Biochemist: The target is Zeta toxin from Bacteroidota, possibly just one domain of it: MLVFWLNSEELAISRVETRVKEGGHHIPEDVIRRRYKSGLKNFFNLYLAKVDNWLFVNNSGDTYEIIAEGALKEETISNVEQWEDLKRNYYGN

The starting nanobody, numbered sequentially along the chain, is: QVQLQESGGGLVQAGGSLRLSCTYSGQISGIYSMGWFRQAPGKERETVATIRMLSGITQYADAVKGRFTISRDNAKDTVYLEMNSLKPEDTAVYYCASLLVGHLDTGPDNWGQGTQVTVSS

Folding the sequences together gives this model.
Amino acid sequence: MLVFWLNSEELAISRVETRVKEGGHHIPEDVIRRRYKSGLKNFFNLYLAKVDNWLFVNNSGDTYEIIAEGALKEETISNVEQWEDLKRNYYGN
Amino acid sequence: QVQLQESGGGLVQAGGSLRLSCTYSGQISGIYSMGWFRQAPGKERETVATIRMLSGITQYADAVKGRFTISRDNAKDTVYLEMNSLKPEDTAVYYCASLLVGHLDTGPDNWGQGTQVTVSS
């Protein structure tokens, strides 16, 4: 399971707006914000415990940053601060 | 961009050992895995060994299992291939390569220049 994460709802809206200007499908802001939140909540509350192999990637900047990996029933964290912030915001919520 | 530099190749007798090194630099935060690949004359390039950069999980080709060990040293930004019990069949140019997280389904993105390993009988 591969998760590409944008570090704010505003960035997610901006990325969709860019794709629409380049000929992509229009998506209302409220739908983008709902999908953003539900996607992260589902990952932390449903999939994290069930999926044997996953990769969580920050795609907010010019380069990818791997934040965490789950493999062999172990969790390995590269960016502890971002990972703890994500759990605080989305785990159990 | 990721830059890769191999070293440690050379001539060795059958049954001997070599350690290859690959230093990596540049935009390395998105590297999912590093690997060693080899190409003998007239043959296709083949996977030898890979290592996941965060978890450390390794994979090996059947032909090298038990003889070769891939490892990494994050303090030196270096991946190693320790090659033991070398056979003439291991003679090839060995390449280091990196696989970025965005290209998991297309294969390795960046390649070193290669280092020659020659195993004499």
């Amino acid at each position: 399971m591969l998760v590409f994460w944008l570090n704010s709802e505003e960035l997610a809206i901006s990325r969709v707006e860019t794709r629409v200007k380049e000929g992509g499908h229009h998506i209302p802001e409220d739908v983008i914000r709902r999908r953003y939140k539900s996607g992260l909540k589902n990952f932390f509350n449903l999939y994290l415990a069930k999926v044997d192999n996953w990769l969580f990637v920050n795609n907010s900047g010019d380069t990818y940053e791997i934040i965490a990996e789950g493999a062999l029933k172990e969790e390995t964290i590269s960016n502890v601060e971002q990972w703890e912030d994500l759990k605080r915001n989305y785990y159990g919520n | 961009q990721v830059q890769l530099q191999e070293s440690g190749g050379g001539l060795v007798q059958a049954g001997g050992s070599l350690r290859l090194s690959c230093t990596y630099s540049g935009q390395i935060s998105g590297i999912y895995s590093m690997g060693w690949f080899r190409q003998a004359p007239g043959k296709e390039r083949e996977t030898v060994a890979t290592i996941r950069m965060l978890s450390g999980i390794t994979q090996y080709a059947d032909a090298v299992k038990g003889r070769f060990t891939i490892s990494r040293d994050n303090a030196k930004d270096t991946v190693y291939l320790e090659m033991n019990s070398l056979k003439p069949e291991d003679t090839a140019v060995y390449y280091c390569a990196s696989l970025l997280v965005g290209h998991l389904d297309t294969g390795p993105d960046n390649w070193g220049q290669g280092t020659q390993v020659t195993v004499s009988s």

Structural biologist: Every structure and binding effect discussed here is computed rather than measured.

Biochemist: What does Y32W/R52K/S55F/I57Y do to the nanobody?

Structural biologist: It is strongly disfavored by the calculation. Originally, binder Y32 in CDR1 rests against target L55. In CDR2, R52 forms a salt bridge with target E69, S55 hydrogen-bonds to that glutamate, and I57 meets target L72. The variant cannot be placed reliably. Phenylalanine lacks serine's hydroxyl, which may matter, but any of the four substitutions could be responsible.

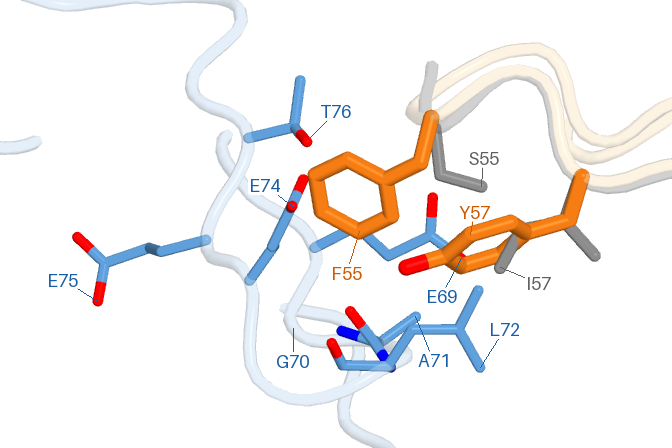
S55F and I57Y overlaid on the earlier pose near target E69 and L72, with old side chains gray, new ones orange and target residues blue. In every panel, a dashed line is a polar contact in that particular model; the text counts only contacts that most of the models share.

Biochemist: What about I28T/S29R, in CDR1?

Structural biologist: That is a better predicted binder and becomes the incumbent. Binder R29 gives up serine's hydrogen bond to the target Y64 backbone but gains a salt bridge with target E65, keeping its backbone bond to target I66. The charge pairing is the likelier explanation, since position 28 has no persistent contact before or after, though neither substitution appears alone.

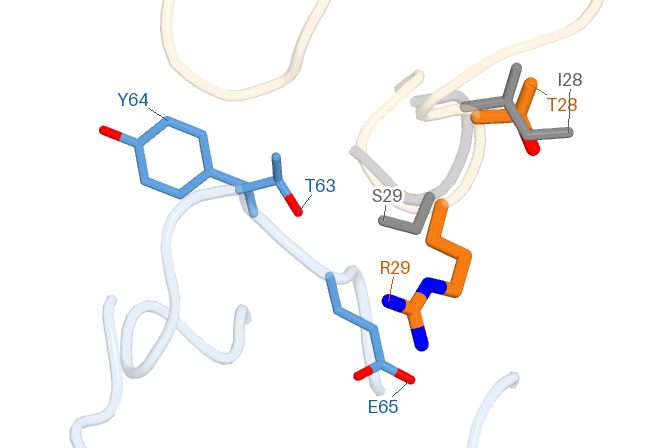
S29R and I28T beside target T63, Y64 and E65.

Biochemist: How does G30S/L54V/G102R/D109Y compare with that incumbent?

Structural biologist: It is predicted to be advantageous, and all four carry forward. Binder S30 hydrogen-bonds to the target Y64 backbone, replacing glycine's backbone-to-backbone bond. The shorter V54 trades target A68 for I66 while retaining E69, T76 and S78. In CDR3, R102 lies against target Y64, which glycine only grazed, and Y109 makes no lasting contact. Binder V101 also exchanges target L55 for F4, and binder S55 nestles against target E69. A snugger fit is plausible, but the credit cannot be divided.

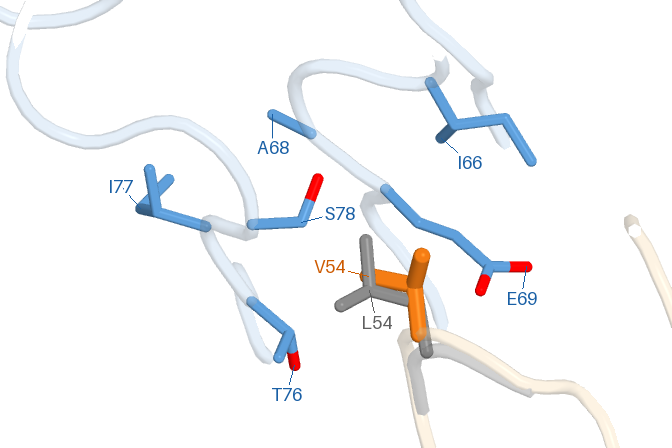
L54V among target I66, E69, T76 and S78.

Biochemist: And Q27R/S30N/V54L/I57T?

Structural biologist: A much poorer predicted binder, with no dependable pose. It alters binder Q27 and S30, which meet target T63 and Y64, along with V54 and I57 in CDR2. Leucine fitted at 54 in the starting design, so I suspect the others more. Threonine, for instance, offers target L72 less hydrophobic surface than isoleucine.

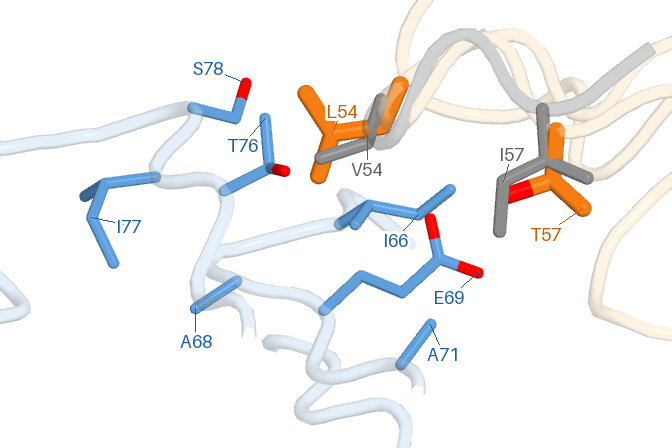
V54L and I57T near target I66, E69, A71 and T76.

Biochemist: Where does R29K/V101M land?

Structural biologist: It is disfavored by the calculation, so the incumbent stands. Binder K29 still touches target E65, but the salt bridge is gone despite the conserved charge. M101 keeps valine's contacts with target F4, V57, Y64 and I66 and adds L55. Either the lost bridge outweighs that addition, or flexible methionine suits this hydrophobic patch less well.

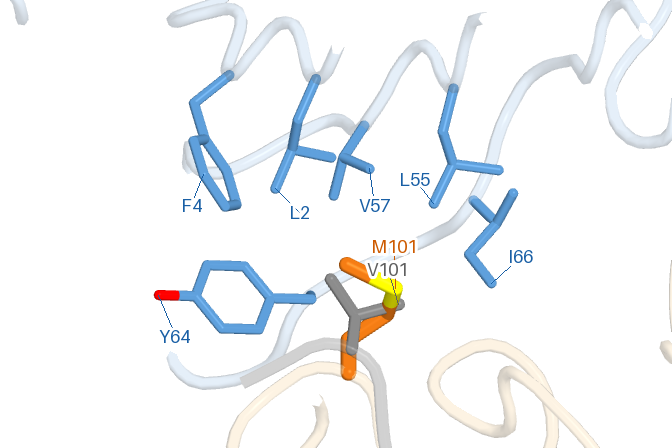
V101M among target F4, L55, V57, Y64 and I66.

Biochemist: What happens with R52W/S55R?

Structural biologist: The predicted damage is severe, and the binding arrangement becomes uncertain. Both binder positions were polar partners of target E69. Tryptophan cannot form a salt bridge, and a long arginine at 55 probably cannot reproduce serine's close hydrogen bonds. Moving the positive charge along the loop does not appear to compensate.

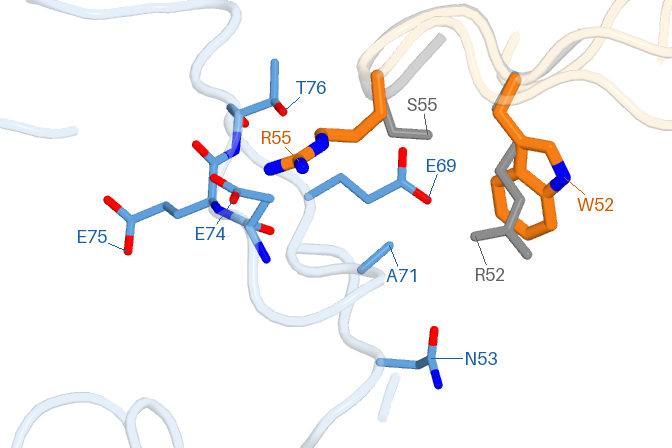
S55R and R52W superimposed on the earlier pose around target E69, E74 and E75.

Biochemist: How about L100S/D105E, in CDR3?

Structural biologist: It is predicted to be tolerated, with essentially no change, and is not kept. Neither binder position holds a steady target contact before or after. Elsewhere, binder L104 reaches target L2, binder V101 loses target F4, and binder S30 swaps its hydrogen bond for simple contact with target Y64. These shifts may cancel.

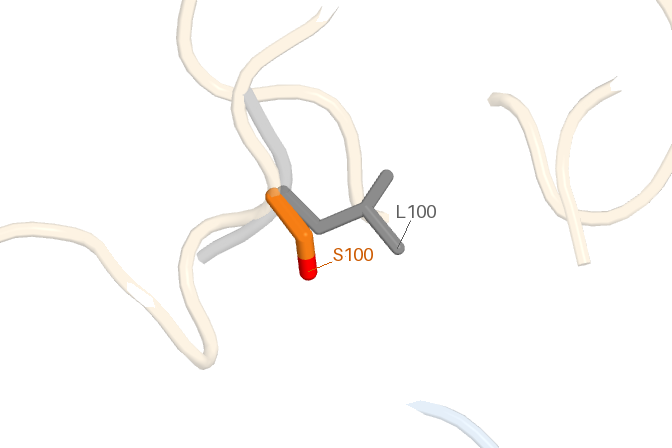
L100S, with no target residue close enough to be drawn.

Biochemist: What does the calculation make of R29W/I31F?

Structural biologist: It strongly disfavors the pair. Binder W29 keeps the backbone bond to target I66 and still lies against E65, but cannot pair with its charge. F31 only brushes target I66, as isoleucine did, and binder V101 loses target F4. The aromatic bulk apparently buys no new contact, though these losses may not explain so large a drop.

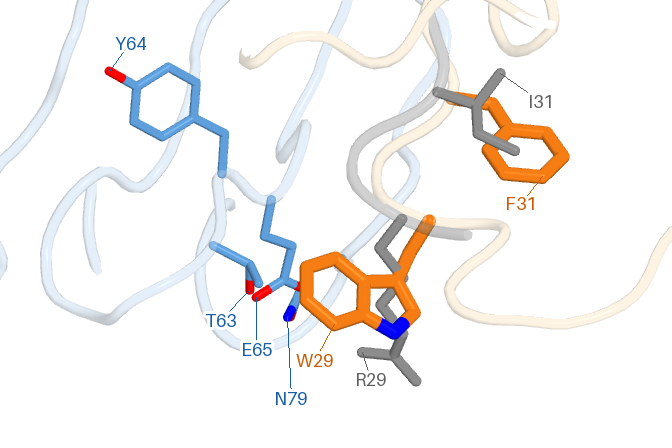
R29W and I31F near target T63, Y64 and E65.

Biochemist: And I31L/Y32W/V54A/R102W?

Structural biologist: That is a far poorer predicted binder, without a trustworthy pose. Binder I31 was marginal to the interface, but Y32 met target L55, V54 sat among target I66, E69, T76 and S78, and R102 covered target Y64. Alanine might leave a gap and the tryptophans might crowd their neighbors, but their effects cannot be separated.

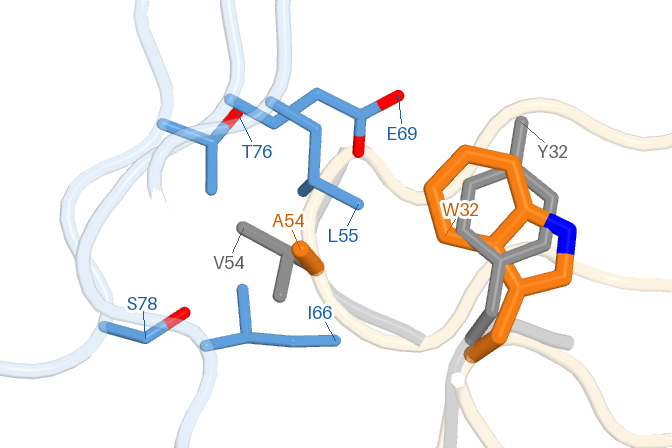
V54A and Y32W with target L55, I66, E69, T76 and S78.

Biochemist: What comes of Q27T/L100S/H103Y/P108A?

Structural biologist: It is favored by the calculation and becomes the incumbent. Binder T27 touches target T63 just as glutamine did, and the three CDR3 positions make no persistent contact before or after. Binder S30 now rests against target Y64 without its hydrogen bond, and binder R29 remains beside target E65 without a clear salt bridge. The contacts do not explain the gain. An effect on loop shape is conceivable.

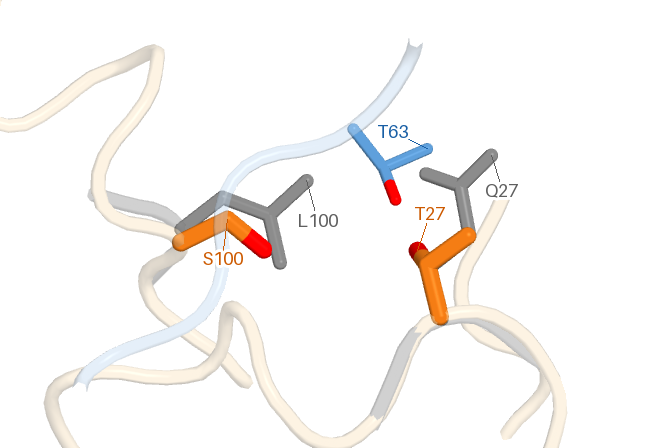
Q27T and L100S, with target T63.

Biochemist: How does Y32N/R52K/S55T/V101L fare against it?

Structural biologist: It is predicted to be highly damaging, leaving the pose unresolved. Binder N32 removes the ring that met target L55, and L101 reshapes the side chain on the hydrophobic patch. K52 and T55 retain a charge and a hydroxyl, but target E69 may need the particular geometry of arginine and serine.

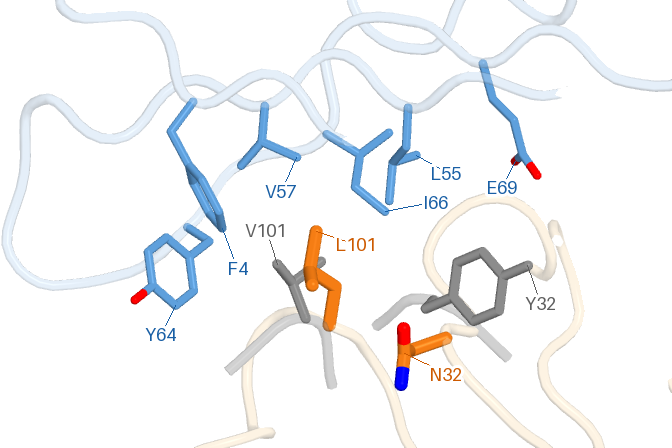
V101L and Y32N near target F4, L55, V57, Y64 and I66.

Biochemist: What about R29A/R52S?

Structural biologist: The calculation heavily disfavors it and finds no convincing placement. Binder R29 lay along target E65, and R52 bridged to target E69. Both replacements are short and uncharged, so the binder probably loses its hold on these acidic strand residues. Serine at 29 supported a pose in the starting design, which points more toward position 52.

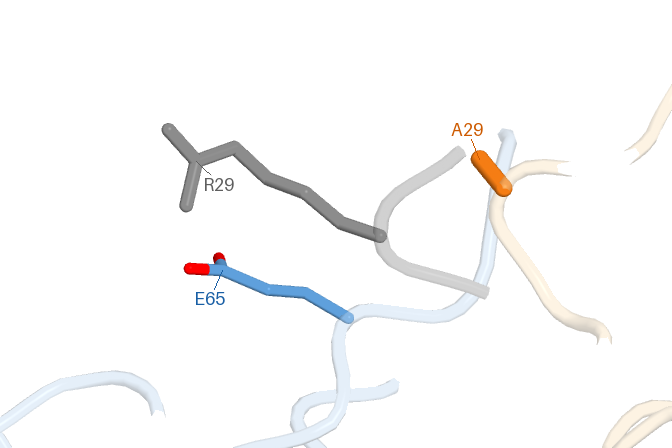
R29A beside target E65.

Biochemist: And I31L/R52Y/S55R/R102D?

Structural biologist: Again a much poorer predicted binder, with no settled pose. Binder I31 hardly met target I66, but both partners of target E69 are replaced. D102 also puts a short acidic side chain where arginine lay on target Y64, which may be unwelcome on a surface already bearing glutamates.

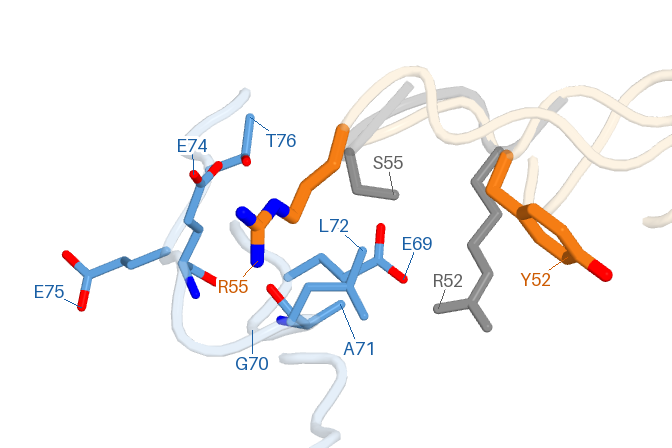
S55R and R52Y laid onto the earlier pose near target E69, L72 and E74.

Biochemist: What is the outcome for R29I/R52N/V54S/V101Y?

Structural biologist: Severe predicted damage, and the complex cannot be modelled with confidence. The binder loses the arginines facing target E65 and E69. Serine makes position 54 polar beside target I66, and tyrosine may be too large for valine's place against target V57 and Y64. Any of these could contribute.

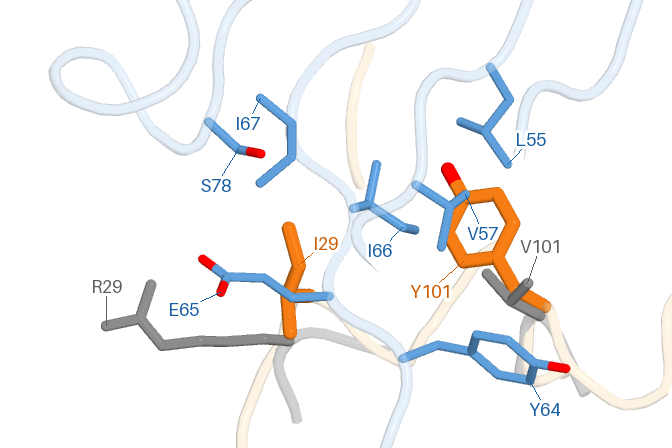
V101Y and R29I overlaid on the earlier pose near target V57, Y64, E65 and I66.

Biochemist: How does T27S/R29H/V101I/R102Y turn out?

Structural biologist: It is strongly disfavored by the calculation, although a pose survives. Binder S27 nearly loses target T63, and I101 loses target F4. H29 retains contact with target E65 and the backbone bond to I66, but is probably mostly uncharged. Y102 keeps target Y64, adds a hydrogen bond to its backbone and reaches T63. Those gains accompany a large drop, which the contacts explain only partly.

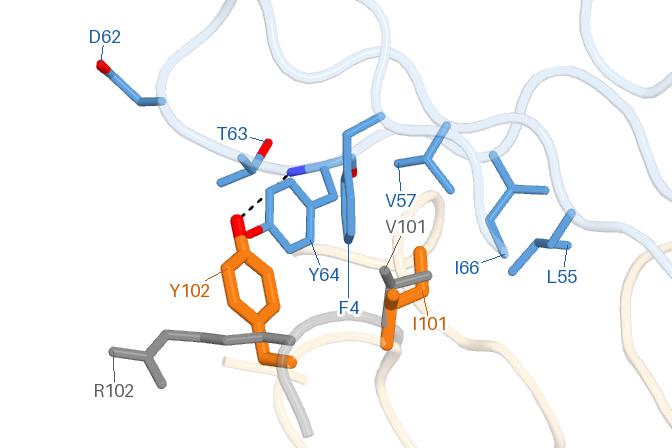
V101I and R102Y near target F4, V57, T63 and Y64.

Biochemist: And S30Y/V54A/S55N/V101R?

Structural biologist: A far poorer predicted binder, with no reliable placement. Binder Y30 adds bulk where serine met target Y64, A54 shrinks the side chain facing target I66 and T76, and N55 alters a hydrogen-bond partner of target E69. R101 brings a charge to the hydrophobic patch, a plausible penalty that this combination cannot isolate.

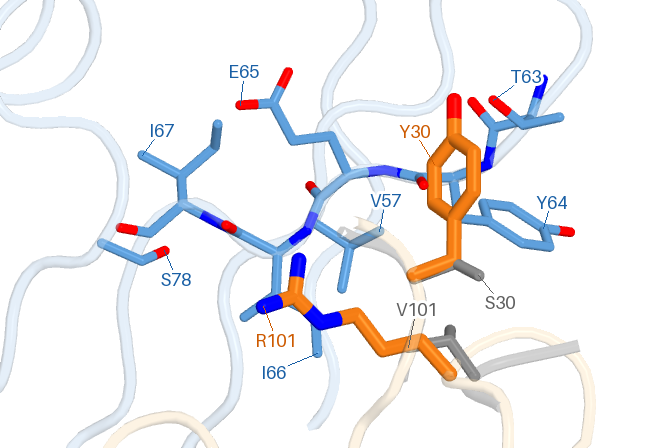
V101R and S30Y superimposed on the earlier pose near target V57, Y64 and I66.

Biochemist: Which design is best overall?

Structural biologist: The incumbent combining I28T/S29R, G30S/L54V/G102R/D109Y and Q27T/L100S/H103Y/P108A. It is a far better predicted binder than the start, with a confidently modelled interface.

Its sequence is: QVQLQESGGGLVQAGGSLRLSCTYSGTTRSIYSMGWFRQAPGKERETVATIRMVSGITQYADAVKGRFTISRDNAKDTVYLEMNSLKPEDTAVYYCASLSVRYLDTGAYNWGQGTQVTVSS

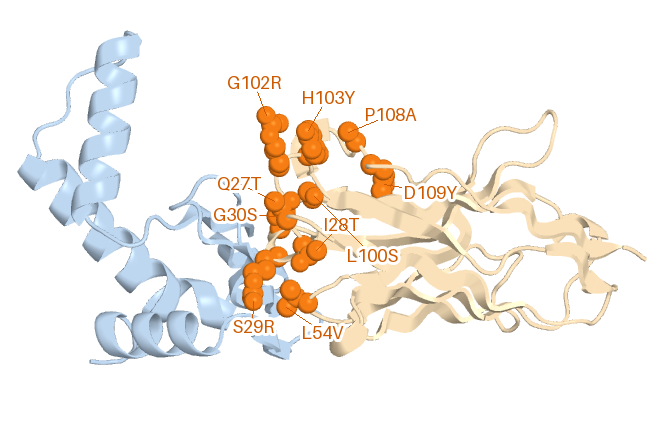
The whole final complex, with the target pale blue, the binder pale orange and side chains that differ from the start as orange spheres.

Biochemist: So what does this target want from a binder?

Structural biologist: The predictions favor polar partners for its strand glutamates and compact hydrophobic side chains nearby. Target E69 is served by arginine at binder 52 and serine at 55. Every variant replacing either lost its pose, though always alongside other substitutions. Arginine is also preferred at binder 29, beside target E65, with its backbone bonded to target I66.

Valine suits binder 101, against target F4, V57, Y64 and I66, and binder 54, against target I66, E69, T76 and S78. Around them, the favored design places binder Y32 on target L55, I57 on target L72, T27 on target T63, and a small S30 and long R102 on target Y64.

The predictions argue against removing the arginines at 29 and 52, crowding positions 55 and 101, or shrinking 54 below valine. They also caution against trusting a substitution merely because it looks conservative or adds a contact.